A minibinder against a histidine kinase/HSP90-like ATPase domain

We started from a helical, 72-residue minibinder resting against a histidine kinase/HSP90-like ATPase domain-containing protein from Pseudodesulfovibrio.

Target sequence: MQAIVRWVVMPRRADVAIINAGLEAWMAVERFAPIDSRRLQVCVEGVFSYCVGAIRAGGGAEDIAVTLFRIDERLRVLIQHSGPPGEWDDCLKLDGCPSIKRTSFDAMGLFIARELLHSLSCDSRYDMAAGASLRTYDLAYLPGQGSVPR

Starting binder: SLLEKLLEAMSDEERRKLFKKYFGFPLEWLKSKGLDEKLEEVKKIAEEDADVDEATELFLAVYNLMRKDAEN

Modelled complex:
Amino acid sequence: MQAIVRWVVMPRRADVAIINAGLEAWMAVERFAPIDSRRLQVCVEGVFSYCVGAIRAGGGAEDIAVTLFRIDERLRVLIQHSGPPGEWDDCLKLDGCPSIKRTSFDAMGLFIARELLHSLSCDSRYDMAAGASLRTYDLAYLPGQGSVPR
Amino acid sequence: SLLEKLLEAMSDEERRKLFKKYFGFPLEWLKSKGLDEKLEEVKKIAEEDADVDEATELFLAVYNLMRKDAEN
Repeated sequence: MQAIVRWVVMPRRADVAIINAGLEAWMAVERFAPIDSRRLQVCVEGVFSYCVGAIRAGGGAEDIAVTLFRIDERLRVLIQHSGPPGEWDDCLKLDGCPSIKRTSFDAMGLFIARELLHSLSCDSRYDMAAGASLRTYDLAYLPGQGSVPR
Repeated sequence: SLLEKLLEAMSDEERRKLFKKYFGFPLEWLKSKGLDEKLEEVKKIAEEDADVDEATELFLAVYNLMRKDAEN
């Protein structure tokens, strides 16, 4: 699996605009429908903002890496950082409903993204080279009006 | 906003499904901020068979407040 493009940015919510501008341009060149581009960009914004919130809540400033892949007819976006886990990471690992009693902008963005994606998963692995745990959010999107209803 | 443009492109049925599942987020946020008058307005729309365009307008209004608060 070969990356199409990779962005590395500081954990600032506004910087998602850099990533989404690139994503929009690439999807237009590859002739994806505008609705698919909007859906994926909303998802990337939601998960990216969630990661920023987790990093800042931990008092850190770890960079966030965003990598675009294409696998057959699916698009896949990995959002990775070495910061702390997000509040809702365990919910992503379980097939359960989120608790809305502790809502935030980041929680809403995360769960809207989960609704629009074919799948949204989170994993963490210890990175020996970095000496830290690397968190990977895996956004799988199925374009072309083939999105699975939720 | 990007979410606004997306919601405008969705069908009525798609928006109703999304709101049925996630209208609770703006409601709980309003409770947490003590915005009682806006909370009652949103609850009234959520409990009635409200027009989907009106529900979209309210959802986006609270979403933008939440976004602005998060940016600060």

The binder used three helices to hold on. From helix 1, Leu2 and Leu6 lay against the target's Arg38 and Val42. From helix 2, Tyr22 and Phe25 met the target's Phe111, while Glu14 and Lys21 formed salt bridges with its Arg39 and Glu115. From helix 4, Tyr63 and Met66 covered the target's Phe105 and Met108, and Arg67 paired with its Glu45.

All the structures and outcomes here were computed, and none was measured. Each round made one edit to the best design so far, which we'll call the reference. The edited residue always belonged to the binder, and its contact partners to the target.

Round 1. We began in helix 4 with p.Glu71Asp, where the glutamate had no lasting contact with the target. Predicted binding was essentially unchanged, and the reference stayed. The shorter aspartate only grazed Arg13, so there was probably little to gain or lose.

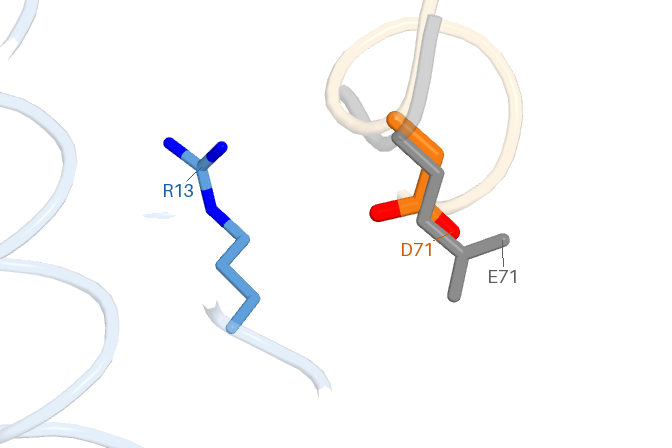
The p.Glu71Asp edit near Arg13, with the old side chain gray, the new one orange and target residues blue. Throughout, dashed lines are the polar contacts of just the one model drawn; some don't hold up in repeat predictions, and the text doesn't count them.

Round 2. At the other end of the chain, p.Leu2Lys replaced a leucine lying against Arg38, Gln41 and Val42. This was expected to leave affinity about where it was, and was not kept. Lysine formed a salt bridge with Glu24 and a hydrogen bond to Gln41, but left Arg38 and Val42. The polar gains may simply have offset the lost packing.

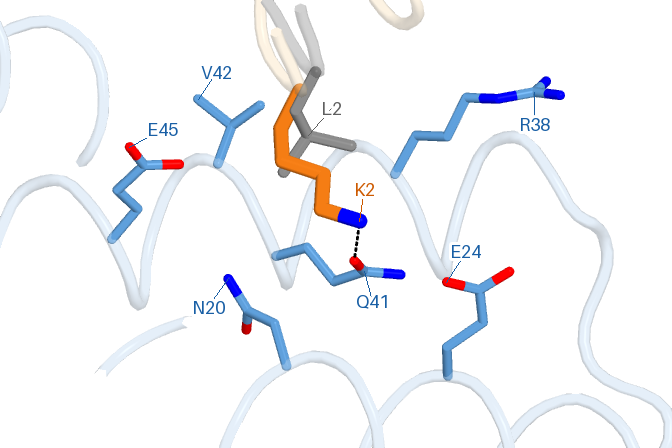
The p.Leu2Lys edit, with the target's Glu24, Arg38, Gln41 and Val42.

Round 3. Further along helix 1, p.Ala9Gly removed a methyl group that brushed Ile35 and Arg38. The variant was predicted to bind about as tightly as the reference, which remained in place. Glycine made no persistent contact, suggesting that the methyl had contributed little.

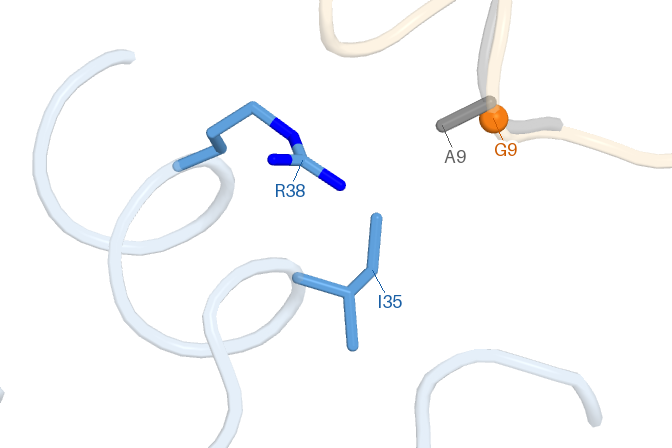
The p.Ala9Gly edit beside the target's Ile35 and Arg38.

Round 4. With p.Leu2Phe, an aromatic ring replaced the leucine next to Arg38, Gln41 and Val42. The edit was predicted to impair binding and was dropped. The ring settled against Glu45, Gly46 and Gly109, and the whole binder shifted. Despite some new contacts, the binder's Tyr22 lost its hydrogen bond to the target's Phe111 backbone, and its Met66 came off the target's Met108. The ring was probably too bulky for the original seat.

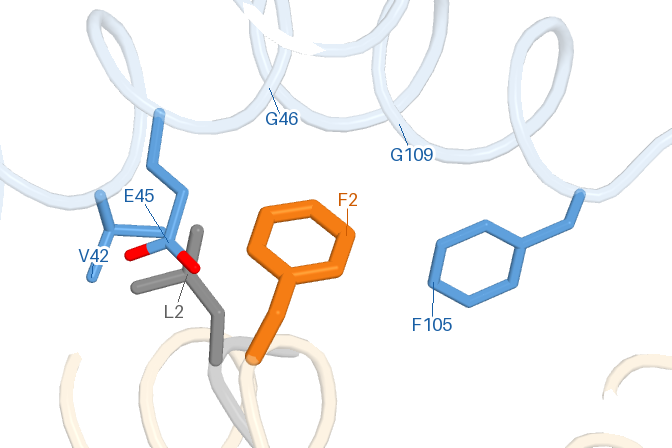
The p.Leu2Phe edit with the target's Val42, Glu45, Gly46 and Gly109, the old binder laid onto the new pose.

Round 5. In helix 2, p.Leu18Tyr enlarged a residue that only skimmed Glu115. Binding was predicted to be much the same, so the reference held. Tyrosine reached Ile112 and Pro149, and the binder gained contacts with the target's Arg102. However, the salt bridge from binder Glu14 to target Arg39 disappeared along with some packing, which may have cancelled the benefit.

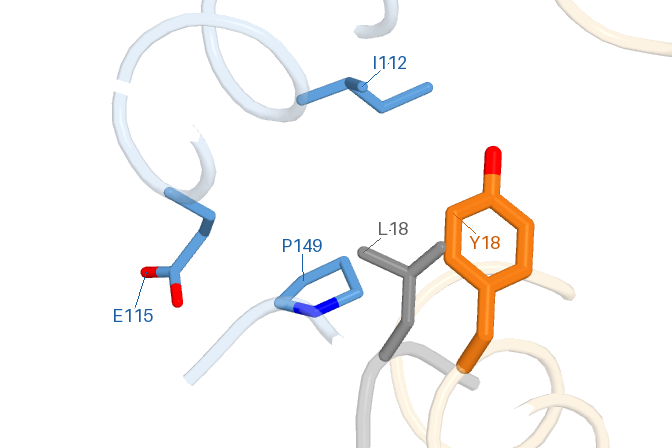
The p.Leu18Tyr edit among the target's Ile112, Glu115 and Pro149.

Round 6. In the same helix, p.Pro26Val exchanged a proline that was in marginal contact with Met108. No real change in the stability of the complex was predicted, and the proline stayed. Valine made equally little of Met108, and the loss of a hydrogen bond from binder Tyr22 to target Glu115 had no evident cost.

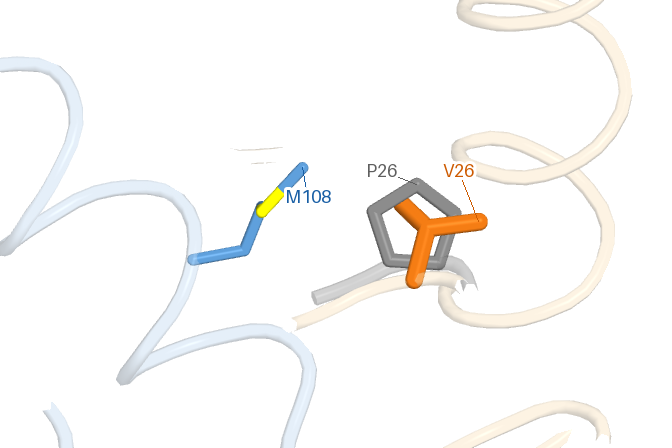
The p.Pro26Val edit near the target's Met108, the old binder laid onto the new pose.

Round 7. Next came p.Leu18Phe, again replacing the leucine that skimmed Glu115. This design was predicted to bind more tightly and became the reference. Phenylalanine packed against Ile112 and Pro149, while the binder's Met10, Glu14 and Lys17 engaged the target's loop from Ser147 to Pro149, though the Arg39 salt bridge was lost. Tyrosine had reached the same two partners without a net gain, so this nonpolar spot plausibly suited a ring with no hydroxyl to accommodate.

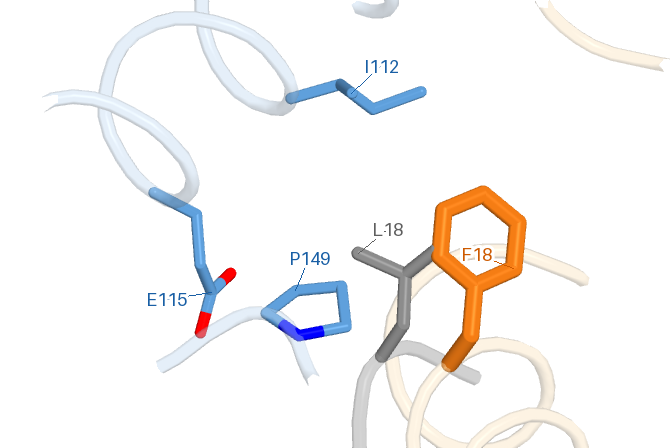
The p.Leu18Phe edit among the target's Ile112, Glu115 and Pro149.

Round 8. In helix 4, p.Phe59Lys put a charge in place of a ring that now touched Met108 only lightly. The edit was predicted to destabilize the complex severely and was rejected. No reliable pose emerged, so the new contacts could not be read. One possibility is that the ring had supported the binder's own hydrophobic packing.

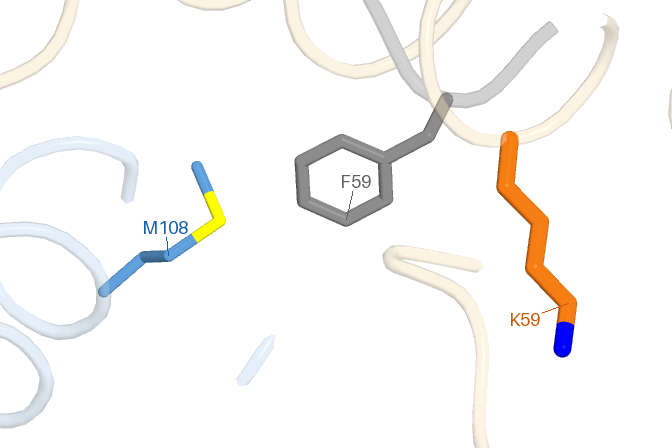
The p.Phe59Lys edit near the target's Met108, the variant laid onto the earlier design's pose.

Round 9. Back in helix 1, p.Lys5Pro replaced a lysine resting on Arg38. Expected affinity hardly moved, and we kept the reference. Proline still lay against Arg38, although the binder lost some contacts with the target's Val148 and Pro149. Proline often disrupts helices, but may have been tolerated this close to the start of one.

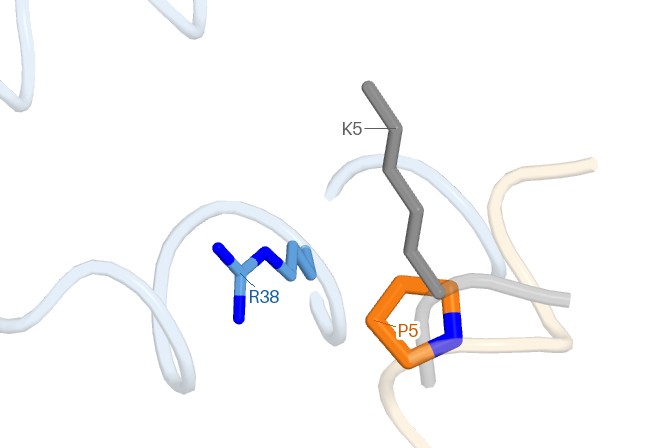
The p.Lys5Pro edit beside the target's Arg38.

Round 10. The edit p.Gly24Ala added a methyl group in helix 2, where glycine just brushed Arg102. The result was predicted to bind more weakly and was set aside. Alanine touched Ile100, but the binder's Glu14, Lys17 and Lys21 lost contacts with the target's Val148 and Arg150. Even this small addition may have nudged the helix out of position.

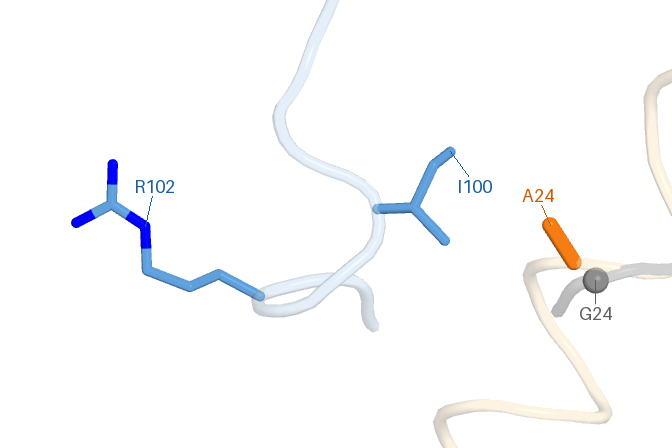
The p.Gly24Ala edit with the target's Ile100 and Arg102.

Round 11. In the loop after helix 1, p.Met10Asn replaced a methionine packed against Pro149. A large reduction in affinity was expected, and the methionine stayed. The variant could not be placed on the target with confidence, leaving the cause uncertain. A short, polar side chain may have failed to supply packing that held this turn in shape.

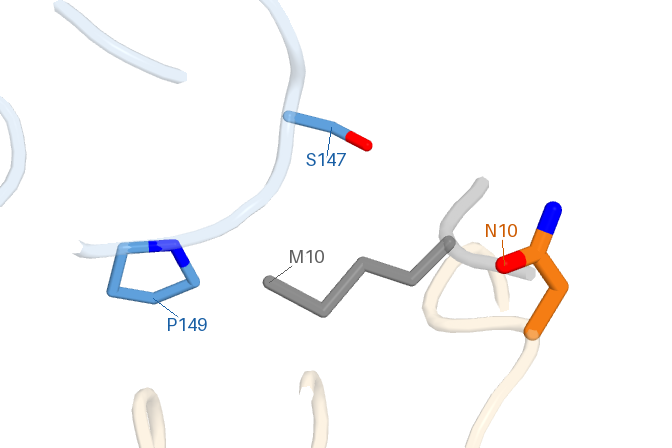
The p.Met10Asn edit near the target's Ser147 and Pro149, the variant laid onto the earlier design's pose.

Round 12. With p.Tyr63His, we came to a helix 4 ring covering Phe105 and Met108. The edit was predicted to destabilize the complex and was not retained. Histidine kept both partners, while contacts elsewhere were both gained and lost. The smaller, more polar ring probably covered this greasy patch less well.

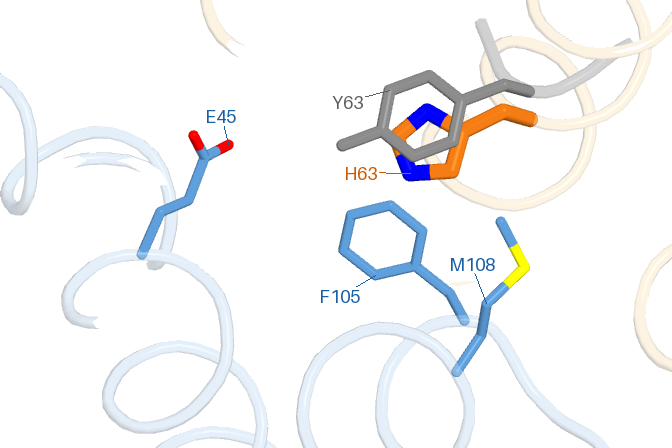
The p.Tyr63His edit with the target's Glu45, Phe105 and Met108.

Round 13. Near the end of that helix, p.Ala70Arg replaced an alanine that touched Phe105 and made a backbone hydrogen bond to Arg13. Weaker binding was predicted, so the reference stood. Arginine gained a salt bridge with Asp106 but also pressed close to Arg13, and the binder lost contacts with the target's Val148 and Pro149. Repulsion between the positive charges may have outweighed the new pairing.

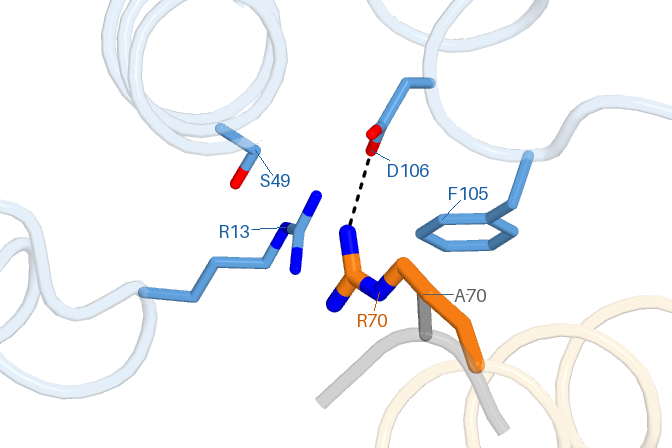
The p.Ala70Arg edit among the target's Arg13, Phe105 and Asp106.

Round 14. We returned to helix 1 for p.Leu2Val, where the leucine by now packed only on Gln41. This edit was expected to enhance affinity, and it gave us a new reference. Valine touched both Gln41 and Val42, while the binder's Leu3 and Leu6 picked up the target's Val42 and Arg38, respectively. Some contacts with the target's Pro149 and Arg150 were given up. The compact side chain seemingly let the helix sit closer, consistent with the displacement seen with phenylalanine.

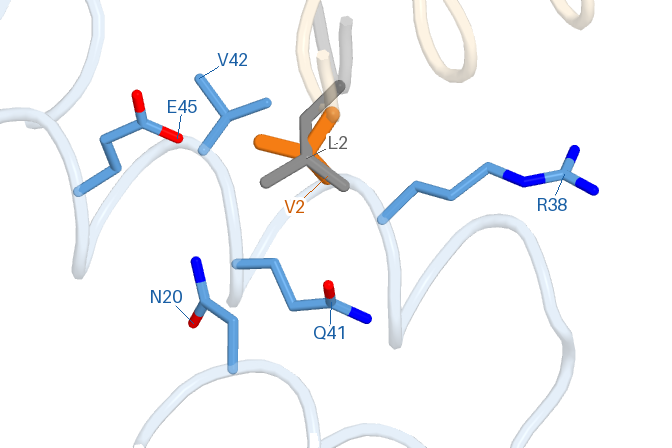
The p.Leu2Val edit with the target's Arg38, Gln41 and Val42.

Round 15. In helix 2, p.Lys21Arg swapped one positive residue for another at the salt bridge with Glu115. It was predicted neither to improve nor to impair binding appreciably, and lysine remained. Arginine preserved both the bridge and the packing, so either side chain apparently served.

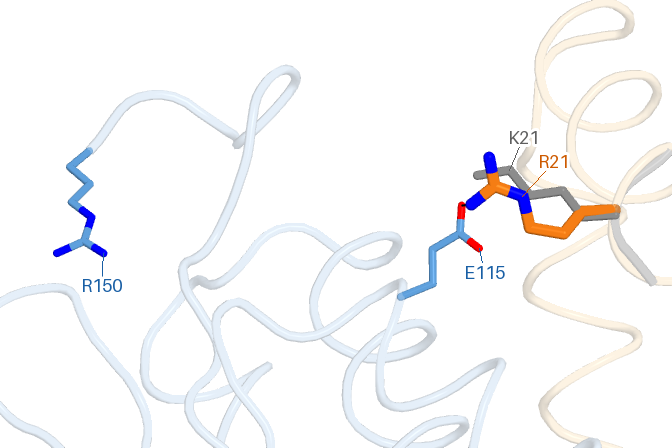
The p.Lys21Arg edit with the target's Glu115 and Arg150.

Round 16. Next door, p.Tyr22Leu removed a tyrosine that lay against Phe111 and Ile112 and hydrogen-bonded to the Phe111 backbone. The edit was predicted to stabilize the complex and was carried forward. Leucine packed against Phe111, Ile112 and Glu115. The binder also regained the salt bridge from its Glu14 to the target's Arg39 and brought its Phe25 onto Phe111, while losing contacts with Arg102. A snug nonpolar fit seemed to be worth more here than the hydrogen bond.

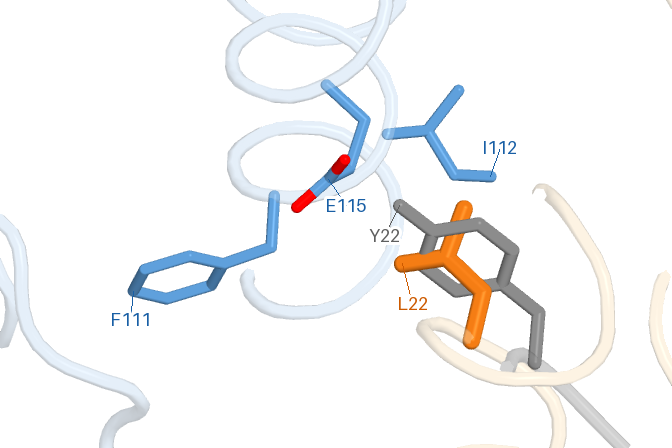
The p.Tyr22Leu edit among the target's Phe111, Ile112 and Glu115.

Round 17. With p.Phe59Leu, a smaller hydrophobic residue replaced the ring that grazed Met108 and Ile112. This variant was predicted to bind far more weakly and was discarded. Leucine still grazed Met108, and the binder's Leu22 lost the target's Glu115, changes too small to explain the drop. Taken with the lysine result, this suggested that the ring's size or shape mattered, perhaps in bracing the binder's helices.

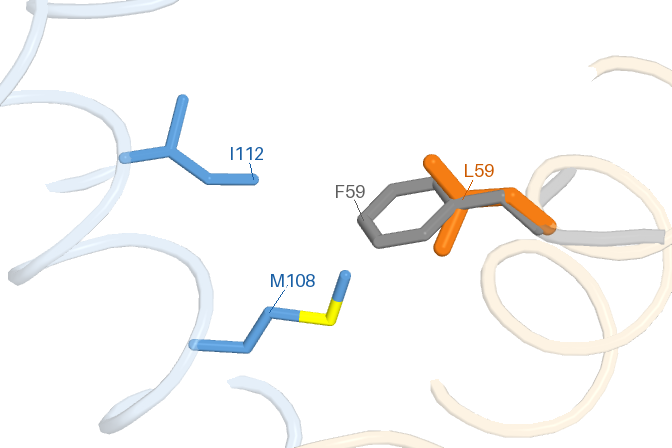
The p.Phe59Leu edit near the target's Met108 and Ile112.

Round 18. The edit p.Glu71Asp came up again, on a reference whose glutamate still had no steady partner. Once more, predicted affinity was about the same, and the edit was left out. Aspartate again barely reached Arg13, presumably too loosely to matter.

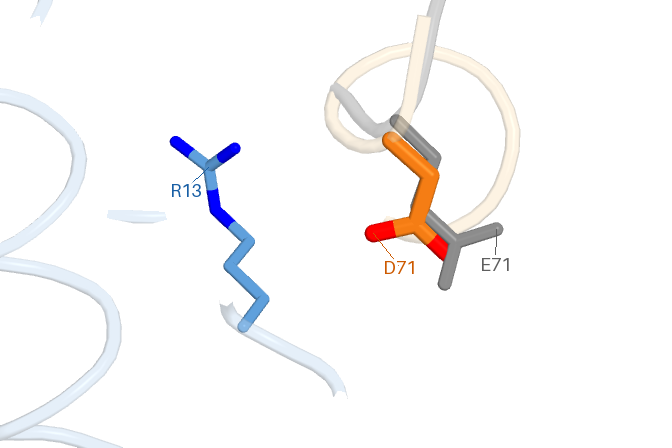
The p.Glu71Asp edit near the target's Arg13.

Round 19. In helix 2, p.Glu28Asp shortened a side chain lying against Ile100 and Thr103. The complex was predicted to be about as stable as before, and the reference stayed. Aspartate traded those partners for packing and a salt bridge with Arg102, apparently an even exchange.

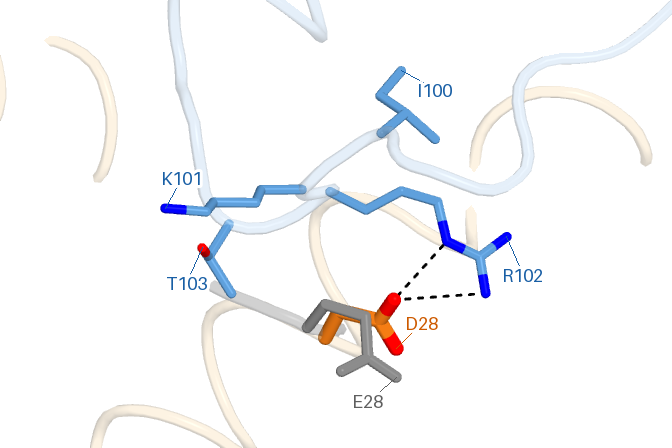
The p.Glu28Asp edit with the target's Ile100, Arg102 and Thr103.

The best design overall was the one from round 16, carrying p.Leu2Val, p.Leu18Phe and p.Tyr22Leu. It was predicted to bind far more tightly than the starting design, with a confidently modelled interface.

Final binder: SVLEKLLEAMSDEERRKFFKKLFGFPLEWLKSKGLDEKLEEVKKIAEEDADVDEATELFLAVYNLMRKDAEN

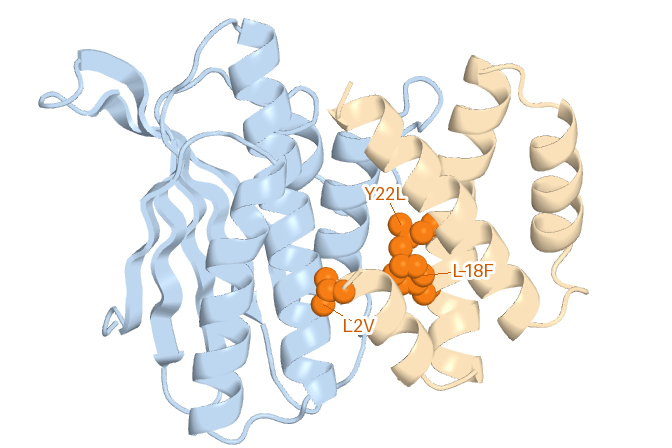
The whole final complex, with the target pale blue, the binder pale orange and the side chains that differ from the start as orange spheres.

So what did this target want? The predictions favored well-fitted nonpolar side chains on three patches. Against the target's Arg38, Gln41 and Val42, they favored a compact valine at binder position 2, alongside Leu3 and Leu6. Against its Phe111, Ile112 and Leu116, they favored phenylalanine at 18 and leucine at 22, beside Phe25. Over its Phe105 and Met108, they favored keeping the binder's Tyr63, next to Met66, with a small residue at 70. Salt bridges from the binder's Glu14, Lys21 and Arg67 to the target's Arg39, Glu115 and Glu45 completed the interface, but no edit that gave the changed residue a new salt bridge improved predicted binding.

The predictions argued against a ring at binder position 2, even a methyl at 24, histidine at 63, and a positive charge next to the target's Arg13. Most strongly, they favored keeping the binder's Met10 and Phe59, whose replacement was very costly even though both had little direct contact with the target.